Side-chain swaps in a nanobody against an Actinomycetes immunity protein

The target was immunity protein 22 of a polymorphic toxin system from Actinomycetes.

Target sequence: MTNTGIFTQSAASVLQDVEEFYFGGALPWYHGSKLTEDGLHVSITLDDPESDDESKTKDYELSAAQIKEAFRKAKQKGYHLCCSAAIESEQLGFGCVQDLDIILQTACYGELVFG

Starting nanobody, numbered sequentially rather than by an antibody scheme: QVQLVESGGGLVQPGGSLRLSCAASGFSISTHFMTWVRQAPGKGPEWIAVIRGTYVTPRTDSTKGRFTISRDNAKNTLYLQMTSLKPEDTALYYCAKAKFREGSFLIEYRGPGTQVTVSS

Computed backbone of the complex, before any changes:
Amino acid sequence: MTNTGIFTQSAASVLQDVEEFYFGGALPWYHGSKLTEDGLHVSITLDDPESDDESKTKDYELSAAQIKEAFRKAKQKGYHLCCSAAIESEQLGFGCVQDLDIILQTACYGELVFG
Amino acid sequence: QVQLVESGGGLVQPGGSLRLSCAASGFSISTHFMTWVRQAPGKGPEWIAVIRGTYVTPRTDSTKGRFTISRDNAKNTLYLQMTSLKPEDTALYYCAKAKFREGSFLIEYRGPGTQVTVSS
């Protein structure tokens, strides 16, 4: 019995939403994602804010639990998640580009770094 | 030795505009996170925006769309263009060199600040 919303989504569904999300080239710091071979994580390639070389990227490996917690943390931090109601009522993939960006930066960096 | 020196503050009417400057020496601003932070009497510091390279990240909703951070790498100078100024924008404004470490931004160096007062 599947209920709606990010917190009831299966891990596989959460990871698929991230991996398949279309950013449209809107985020210069985002360089792609792919599911890991074990199917338990998504690998996100983003700019590395800790490097003094602004062309440096880093791979961040995220579980579905980490992505769900990042959504909670982003709301707790007061970040503007324009479609958070759709994420909570339907699924992560119903978020907009801005929502996914904020969630991924929160998961990977701990806070919103690029914008 | 790293120095950051702000200028351009002053008294301005509500609805007015100001451009703050921050002259940096001892390092190149072009490759680092730079920020403007404001401190009003009795309130905590408020990060306005952060810039590195071509990326600008607004940090405070109340100034978003009204304040624009920018830089001139040839002059090694950071700017804050402020428009539609309101009395609640009255604060000491300082620029800072920031770094991102362990999940958060830290101020590495800051200037003494320049006062902006918005009053009729």

All structures were generated by a model, and all effects on binding were predicted from them rather than measured.

The first candidate carried p.Gly103Arg/p.Phe105Arg in the binder's CDR3. Gly103 had only grazed the target, whereas Phe105 lay against target Glu111 and Val113. This was a far poorer predicted binder than the start, and it could not be placed reliably. Putting a charge where a ring had covered valine may have been costly.

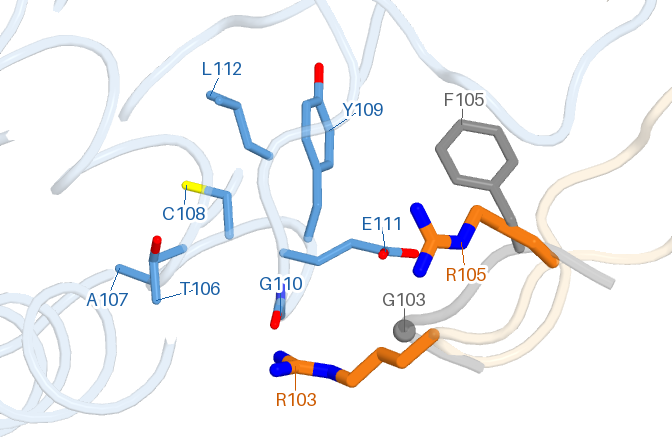
The p.Gly103Arg/p.Phe105Arg swaps beside target Thr106 to Leu112, with old side chains gray, new ones orange and target residues blue. Throughout, dashed lines are the polar contacts of just the one model drawn; the text follows the consensus of the predictions, so the two can differ.

Next, p.Ser30Arg/p.Phe100Asn/p.Phe105His changed Phe105 again, along with Ser30, which skimmed target Glu54, and Phe100, which rested on target Pro49, Tyr109, Glu111 and Val113. The candidate scored below the start. Its pose was uncertain, but polar replacements plausibly suited the proline and valine less well than phenylalanine had.

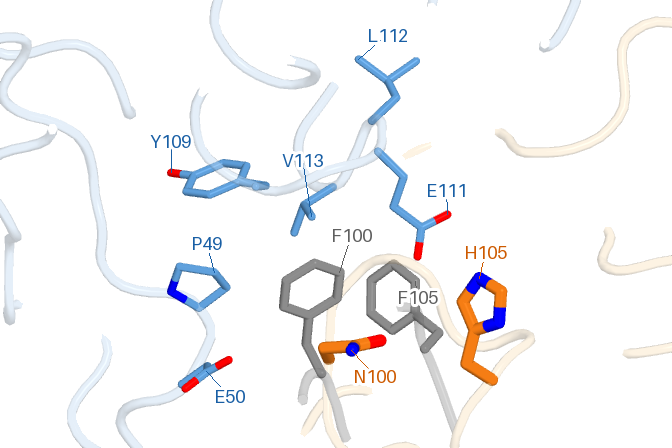
The p.Phe100Asn/p.Phe105His swaps, overlaid on the earlier pose, near target Pro49, Tyr109, Glu111 and Val113.

In p.Thr31Gly/p.Gly103Arg, both old residues had made only glancing contact, CDR1 Thr31 with target Asp52 and Gly103 with target Glu50 and Tyr109 to Glu111. The pair was predicted to improve binding and gave the best design so far. The Gly31 backbone hydrogen-bonded to target Glu54, and neighbouring His32 settled against target Asp52. Arg103 bonded to the target backbone at Thr106 and Ala107 and lay along Tyr109 and Gly110, despite the like charge of target Lys73 nearby. Either swap could have supplied the gain, but the tolerance of Arg103 suggested that the first candidate had suffered from losing Phe105.

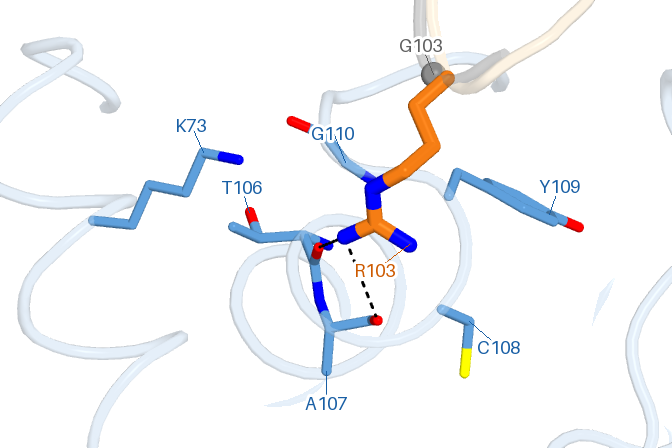
The p.Gly103Arg swap with target Lys73 and Thr106 to Gly110.

On this new background, p.Ser30Gly/p.Thr57Ile altered the peripheral Ser30 and CDR2 Thr57, which hydrogen-bonded to the target backbone at Val113 and Gly115. Binding was predicted to weaken. Gly30 had no steady partner, Ile57 touched target Val113 and Phe114 without those bonds, and binder His32, Phe33 and Arg52 also lost contacts. The missing threonine hydroxyl was a likely cause.

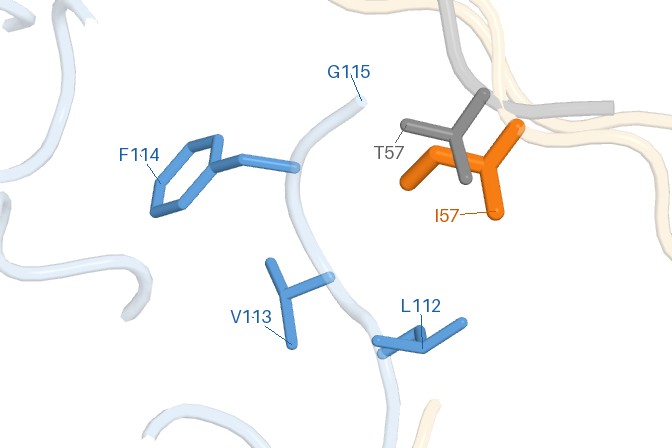
The p.Thr57Ile swap beside target Leu112 to Gly115.

The swaps p.Tyr55Lys/p.Arg101Asn replaced a CDR2 ring lying on target Pro28 and Trp29 and a CDR3 arginine bonded to the backbone of target Glu50. The result scored far below the best design so far. Lys55 formed a salt bridge with target Asp47, while Asn101 hardly reached Glu50. The new charge pair apparently could not repay the lost nonpolar contact and hydrogen bonding.

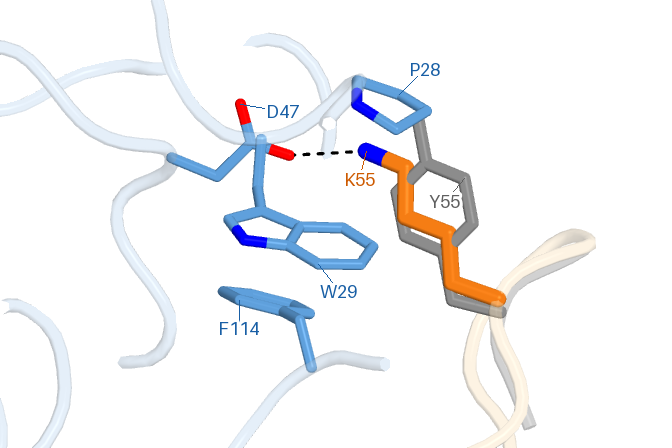
The p.Tyr55Lys swap among target Pro28, Trp29, Asp47 and Phe114.

With p.Phe100Ile/p.Arg101Tyr, the binder exchanged its ring on target Pro49 and Tyr109 and its arginine at target Glu50. By the model, it became much less likely to bind. No dependable pose emerged, though a smaller, branched isoleucine may have covered the ring's site poorly.

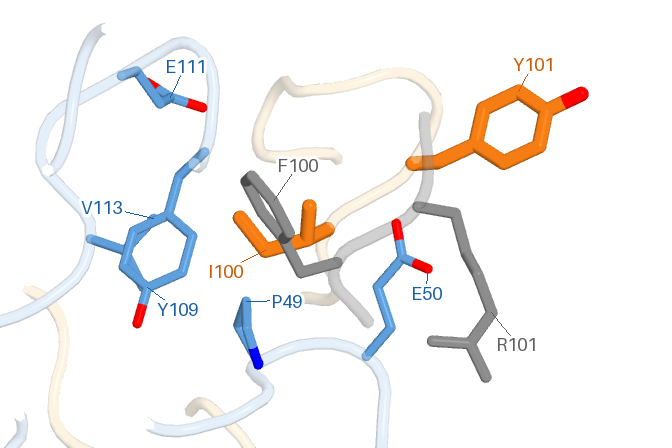
The p.Phe100Ile/p.Arg101Tyr swaps near target Pro49, Glu50, Tyr109 and Val113.

The candidate p.Arg52Gln/p.Thr57Ile changed two CDR2 residues that bonded to target backbone, Arg52 at Asp48 and Ser51, and Thr57 at Val113 and Gly115. It was predicted to bind far more weakly, and its contacts were unresolved. Shorter, neutral glutamine probably could not stand in for arginine against this acidic loop, adding to the loss of the hydroxyl.

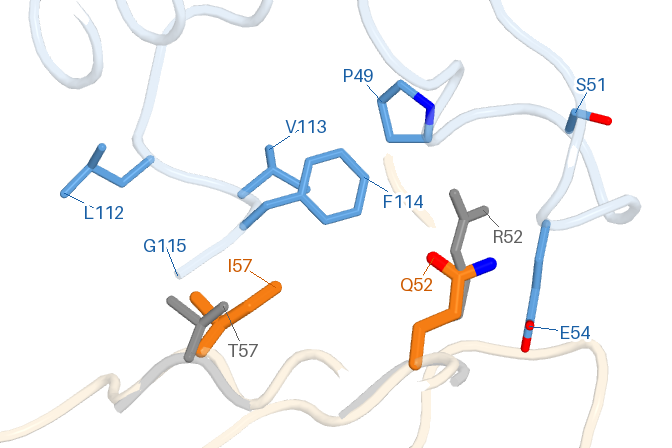
The p.Arg52Gln/p.Thr57Ile swaps, overlaid on the earlier pose, near target Ser51, Glu54, Val113 and Gly115.

In p.Gly53His/p.Thr57Glu/p.Arg103Tyr, Thr57 changed together with Gly53, whose backbone bonded to target Glu54, and Arg103, which held target Thr106 and Ala107. These swaps were predicted to impair binding severely. The model found no settled arrangement; one possible burden was glutamate beside the target's negatively charged C-terminus.

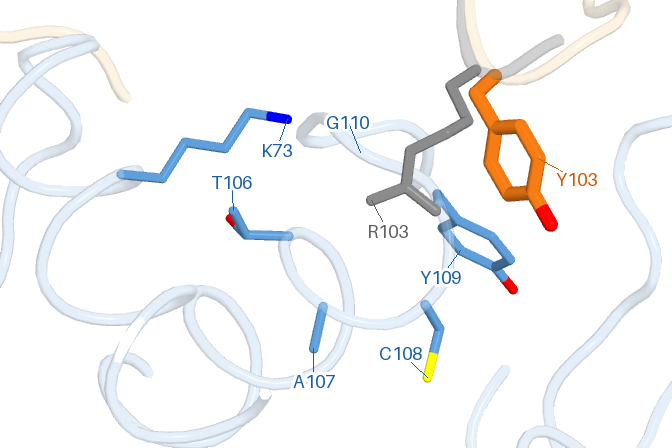
The p.Arg103Tyr swap with target Lys73 and Thr106 to Gly110.

The set p.Arg52Leu/p.Thr57His/p.Arg101His replaced side chains bonded to the backbone of the target's acidic loop and C-terminal tail. It yielded a much poorer predicted binder with no trustworthy pose. Leucine's side chain cannot form hydrogen bonds, and the histidines may have lacked the geometry to keep the old ones.

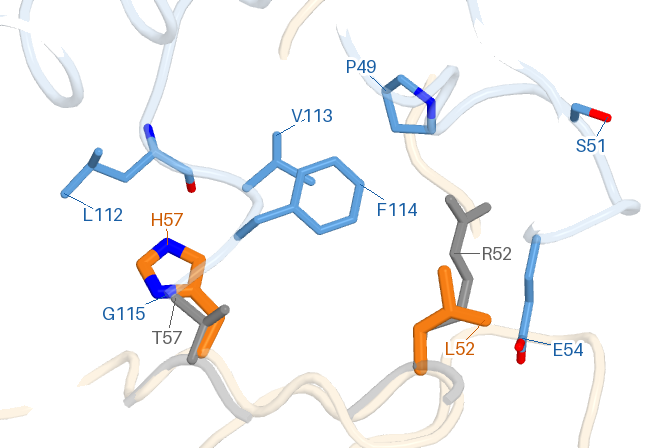
The p.Arg52Leu/p.Thr57His swaps, overlaid on the earlier pose, near target Ser51, Glu54 and Leu112 to Gly115.

Then p.Arg52Tyr/p.Phe100Ile exchanged the arginine lying against target Glu54 and Phe114 and the ring on target Pro49 and Val113. This candidate scored far below the best design so far and could not be positioned with confidence. It may have lost polar anchoring and nonpolar coverage at once.

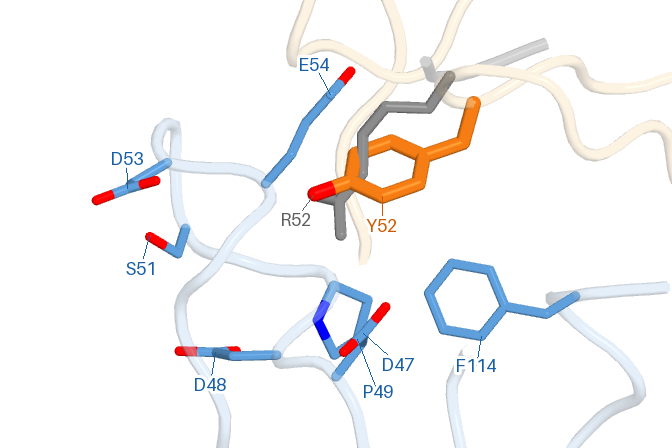
The p.Arg52Tyr swap near target Asp48, Ser51, Glu54 and Phe114.

Within CDR2, p.Tyr55Val/p.Val56Pro/p.Arg59Lys changed the ring on target Pro28 and Trp29, a valine brushing target Gly115, and an arginine that paired with target Glu111 and bonded to the Leu112 backbone. The candidate was predicted to bind more tightly and became the best design so far. Val55 still touched Trp29, Pro56 remained marginal, Lys59 preserved the arginine's interactions, and Thr57 gained contact with target Leu112. The swaps thus largely conserved the interface chemistry, and proline may have steadied the loop, although none was tested alone.

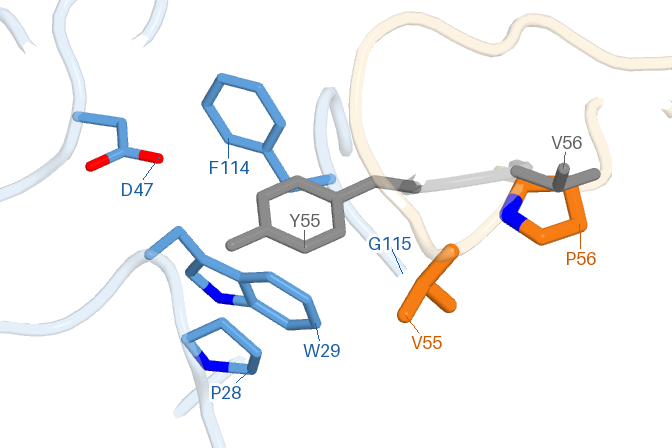
The p.Tyr55Val/p.Val56Pro swaps near target Pro28, Trp29, Phe114 and Gly115.

Built on that design, p.Arg52Tyr/p.Phe105Trp put large aromatics in place of the arginine bonded to target Asp48 and Ser51 and the ring on target Glu111 and Val113. The model judged binding much less likely and offered no reliable pose. Loss of the arginine was again a plausible cause, leaving tryptophan's own effect unknown.

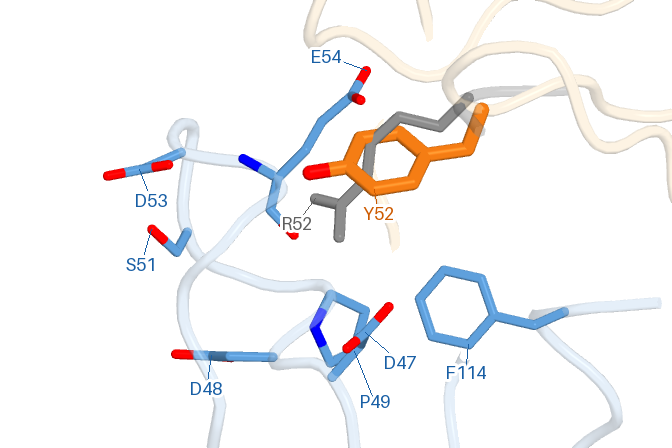
The p.Arg52Tyr swap, overlaid on the earlier pose, near target Asp48, Ser51, Glu54 and Phe114.

The swaps p.Phe33Met/p.Thr57Trp/p.Phe100Trp all involved residues touching target Val113, with CDR1 Phe33 also meeting target Pro49 and Phe114. Predicted binding weakened greatly. The new contacts were uncertain, but two tryptophans may have overcrowded a closely fitted surface.

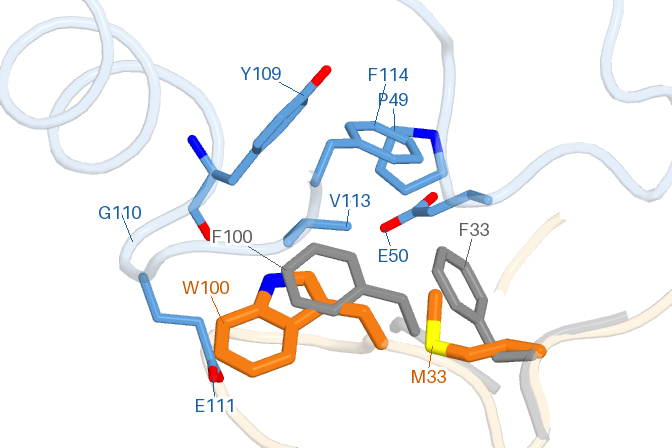
The p.Phe33Met/p.Phe100Trp swaps, overlaid on the earlier pose, near target Pro49, Tyr109, Val113 and Phe114.

In p.Thr54Asp/p.Arg101Lys, CDR2 Thr54 had no consistent target partner, while Arg101 bonded to the backbone of target Glu50. This was a better predicted binder, and both swaps were carried forward. Asp54 likewise made no steady contact, Lys101 only grazed Glu50, and binder Arg103 lost contact with target Gly110. The contacts did not explain the gain.

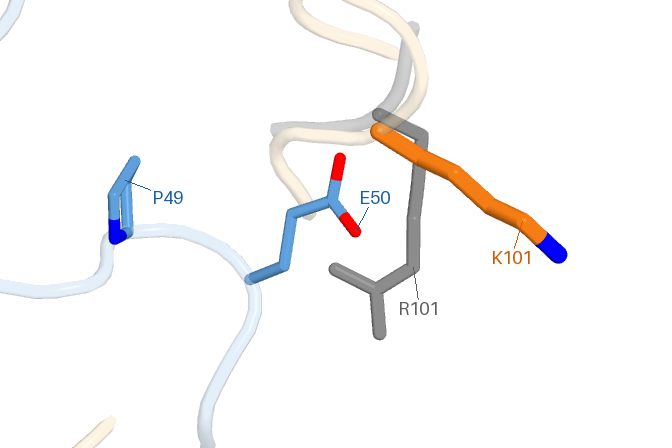
The p.Arg101Lys swap beside target Pro49 and Glu50.

The pair p.Pro58Tyr/p.Lys59Met replaced a proline skimming target Gly115 and the lysine that held target Glu111 and Leu112. It scored far below the best design so far. Tyr58 lay against Leu112 and binder Val55 and Pro56 gained contacts, but Met59 had no steady partner, and binder His32, Arg52 and Thr57 lost contacts. The added packing probably could not replace the lysine's salt bridge and hydrogen bond.

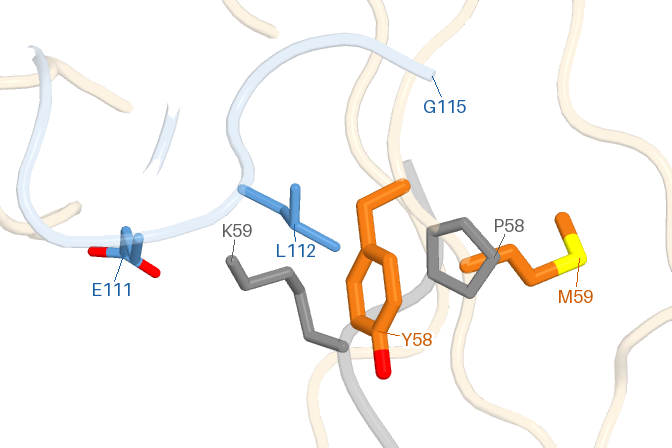
The p.Pro58Tyr/p.Lys59Met swaps with target Glu111, Leu112 and Gly115.

With p.Phe33Tyr/p.Val55Tyr/p.Thr57Val, changes fell on the ring at target Pro49, Val113 and Phe114, the valine at target Trp29, and the threonine bonded to the target's tail. They were predicted to impair binding. Tyr33 bonded to the Pro49 backbone but left Phe114, and Tyr55 reached target Pro28 and Gly115 as well as Trp29. Val57 made only nonpolar contacts, while binder Arg52 traded its bond to target Asp48 for a salt bridge with Glu54. As with isoleucine, removing the hydroxyl at position 57 may have outweighed any gains.

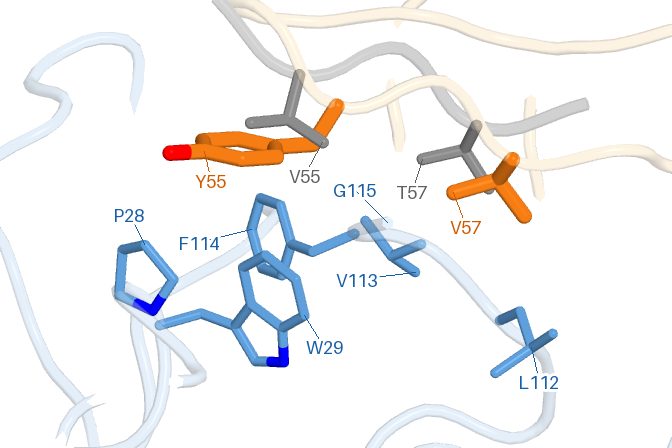
The p.Val55Tyr/p.Thr57Val swaps near target Pro28, Trp29 and Leu112 to Gly115.

The candidate p.Val55Ala/p.Arg103Tyr/p.Phe105Met altered the valine on target Trp29, the arginine now bonded to the target backbone at Ala107 and Cys108, and the ring on target Glu111 and Val113. It was far less likely to bind, by the model. Without a dependable pose, reduced nonpolar coverage and lost hydrogen bonds remained only possible reasons.

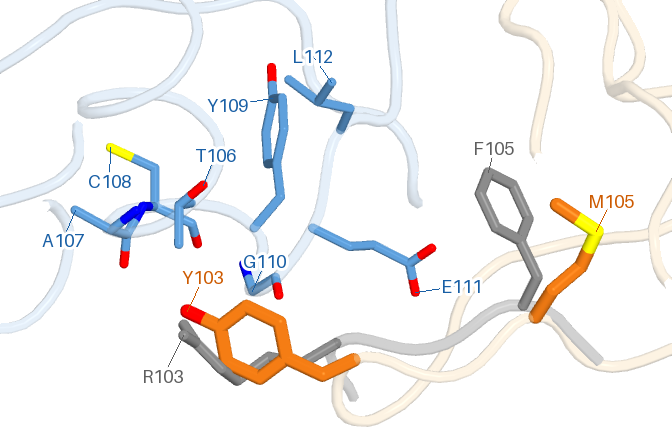
The p.Arg103Tyr/p.Phe105Met swaps, overlaid on the earlier pose, beside target Thr106 to Leu112.

In p.Ser30Arg/p.Phe100His, the serine near target Glu54 changed along with the ring on target Pro49, Tyr109, Glu111 and Val113. The result was a far poorer predicted binder whose placement was uncertain. Histidine, though aromatic, was perhaps too small and polar for this site.

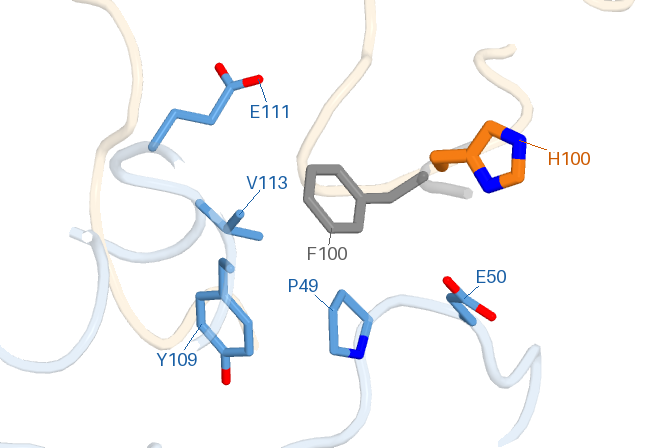
The p.Phe100His swap, overlaid on the earlier pose, near target Pro49, Tyr109, Glu111 and Val113.

The best design overall therefore carried p.Thr31Gly/p.Thr54Asp/p.Tyr55Val/p.Val56Pro/p.Arg59Lys/p.Arg101Lys/p.Gly103Arg. It scored far above the start, and its interface was predicted with confidence.

Final sequence: QVQLVESGGGLVQPGGSLRLSCAASGFSISGHFMTWVRQAPGKGPEWIAVIRGDVPTPKTDSTKGRFTISRDNAKNTLYLQMTSLKPEDTALYYCAKAKFKERSFLIEYRGPGTQVTVSS

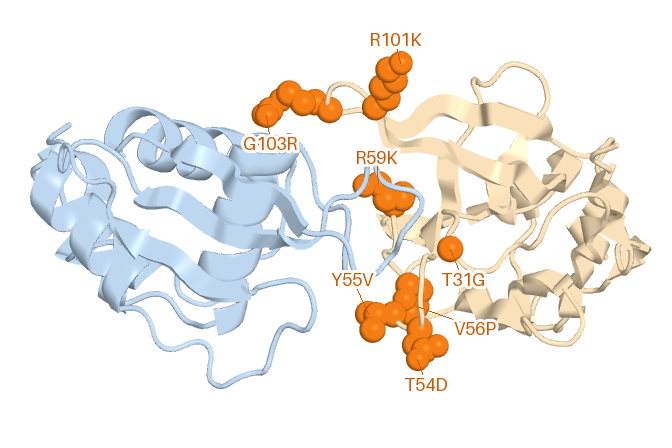
The final complex, with the target pale blue, the binder pale orange and side chains differing from the start as orange spheres.

Taken together, the predictions favored a binder that covered the nonpolar patch around target Pro49 and Val113 with Phe33, Phe100 and Phe105, and surrounded it with hydrogen bonds to exposed target backbone. These came from the long, positive Arg52 at the acidic loop, the small, hydroxyl-bearing Thr57 at the tail, and Arg103 at the helix end around target Ala107 and Cys108. Positive residues also met the target's glutamates, with Lys59 (or arginine) pairing with Glu111 and framework Arg71 with Glu54. A nonpolar residue at binder position 55 suited target Trp29, and valine appeared sufficient.

Binder positions 31, 54 and 56 tolerated change, and position 101 accepted lysine for arginine. The predictions disfavored candidates that replaced any of the three phenylalanines, Arg52 or Thr57, removed the positive charge at 59, 101 or 103, or put lysine at 55, even when new contacts appeared. Because every candidate combined swaps, these preferences for single positions remained inferences.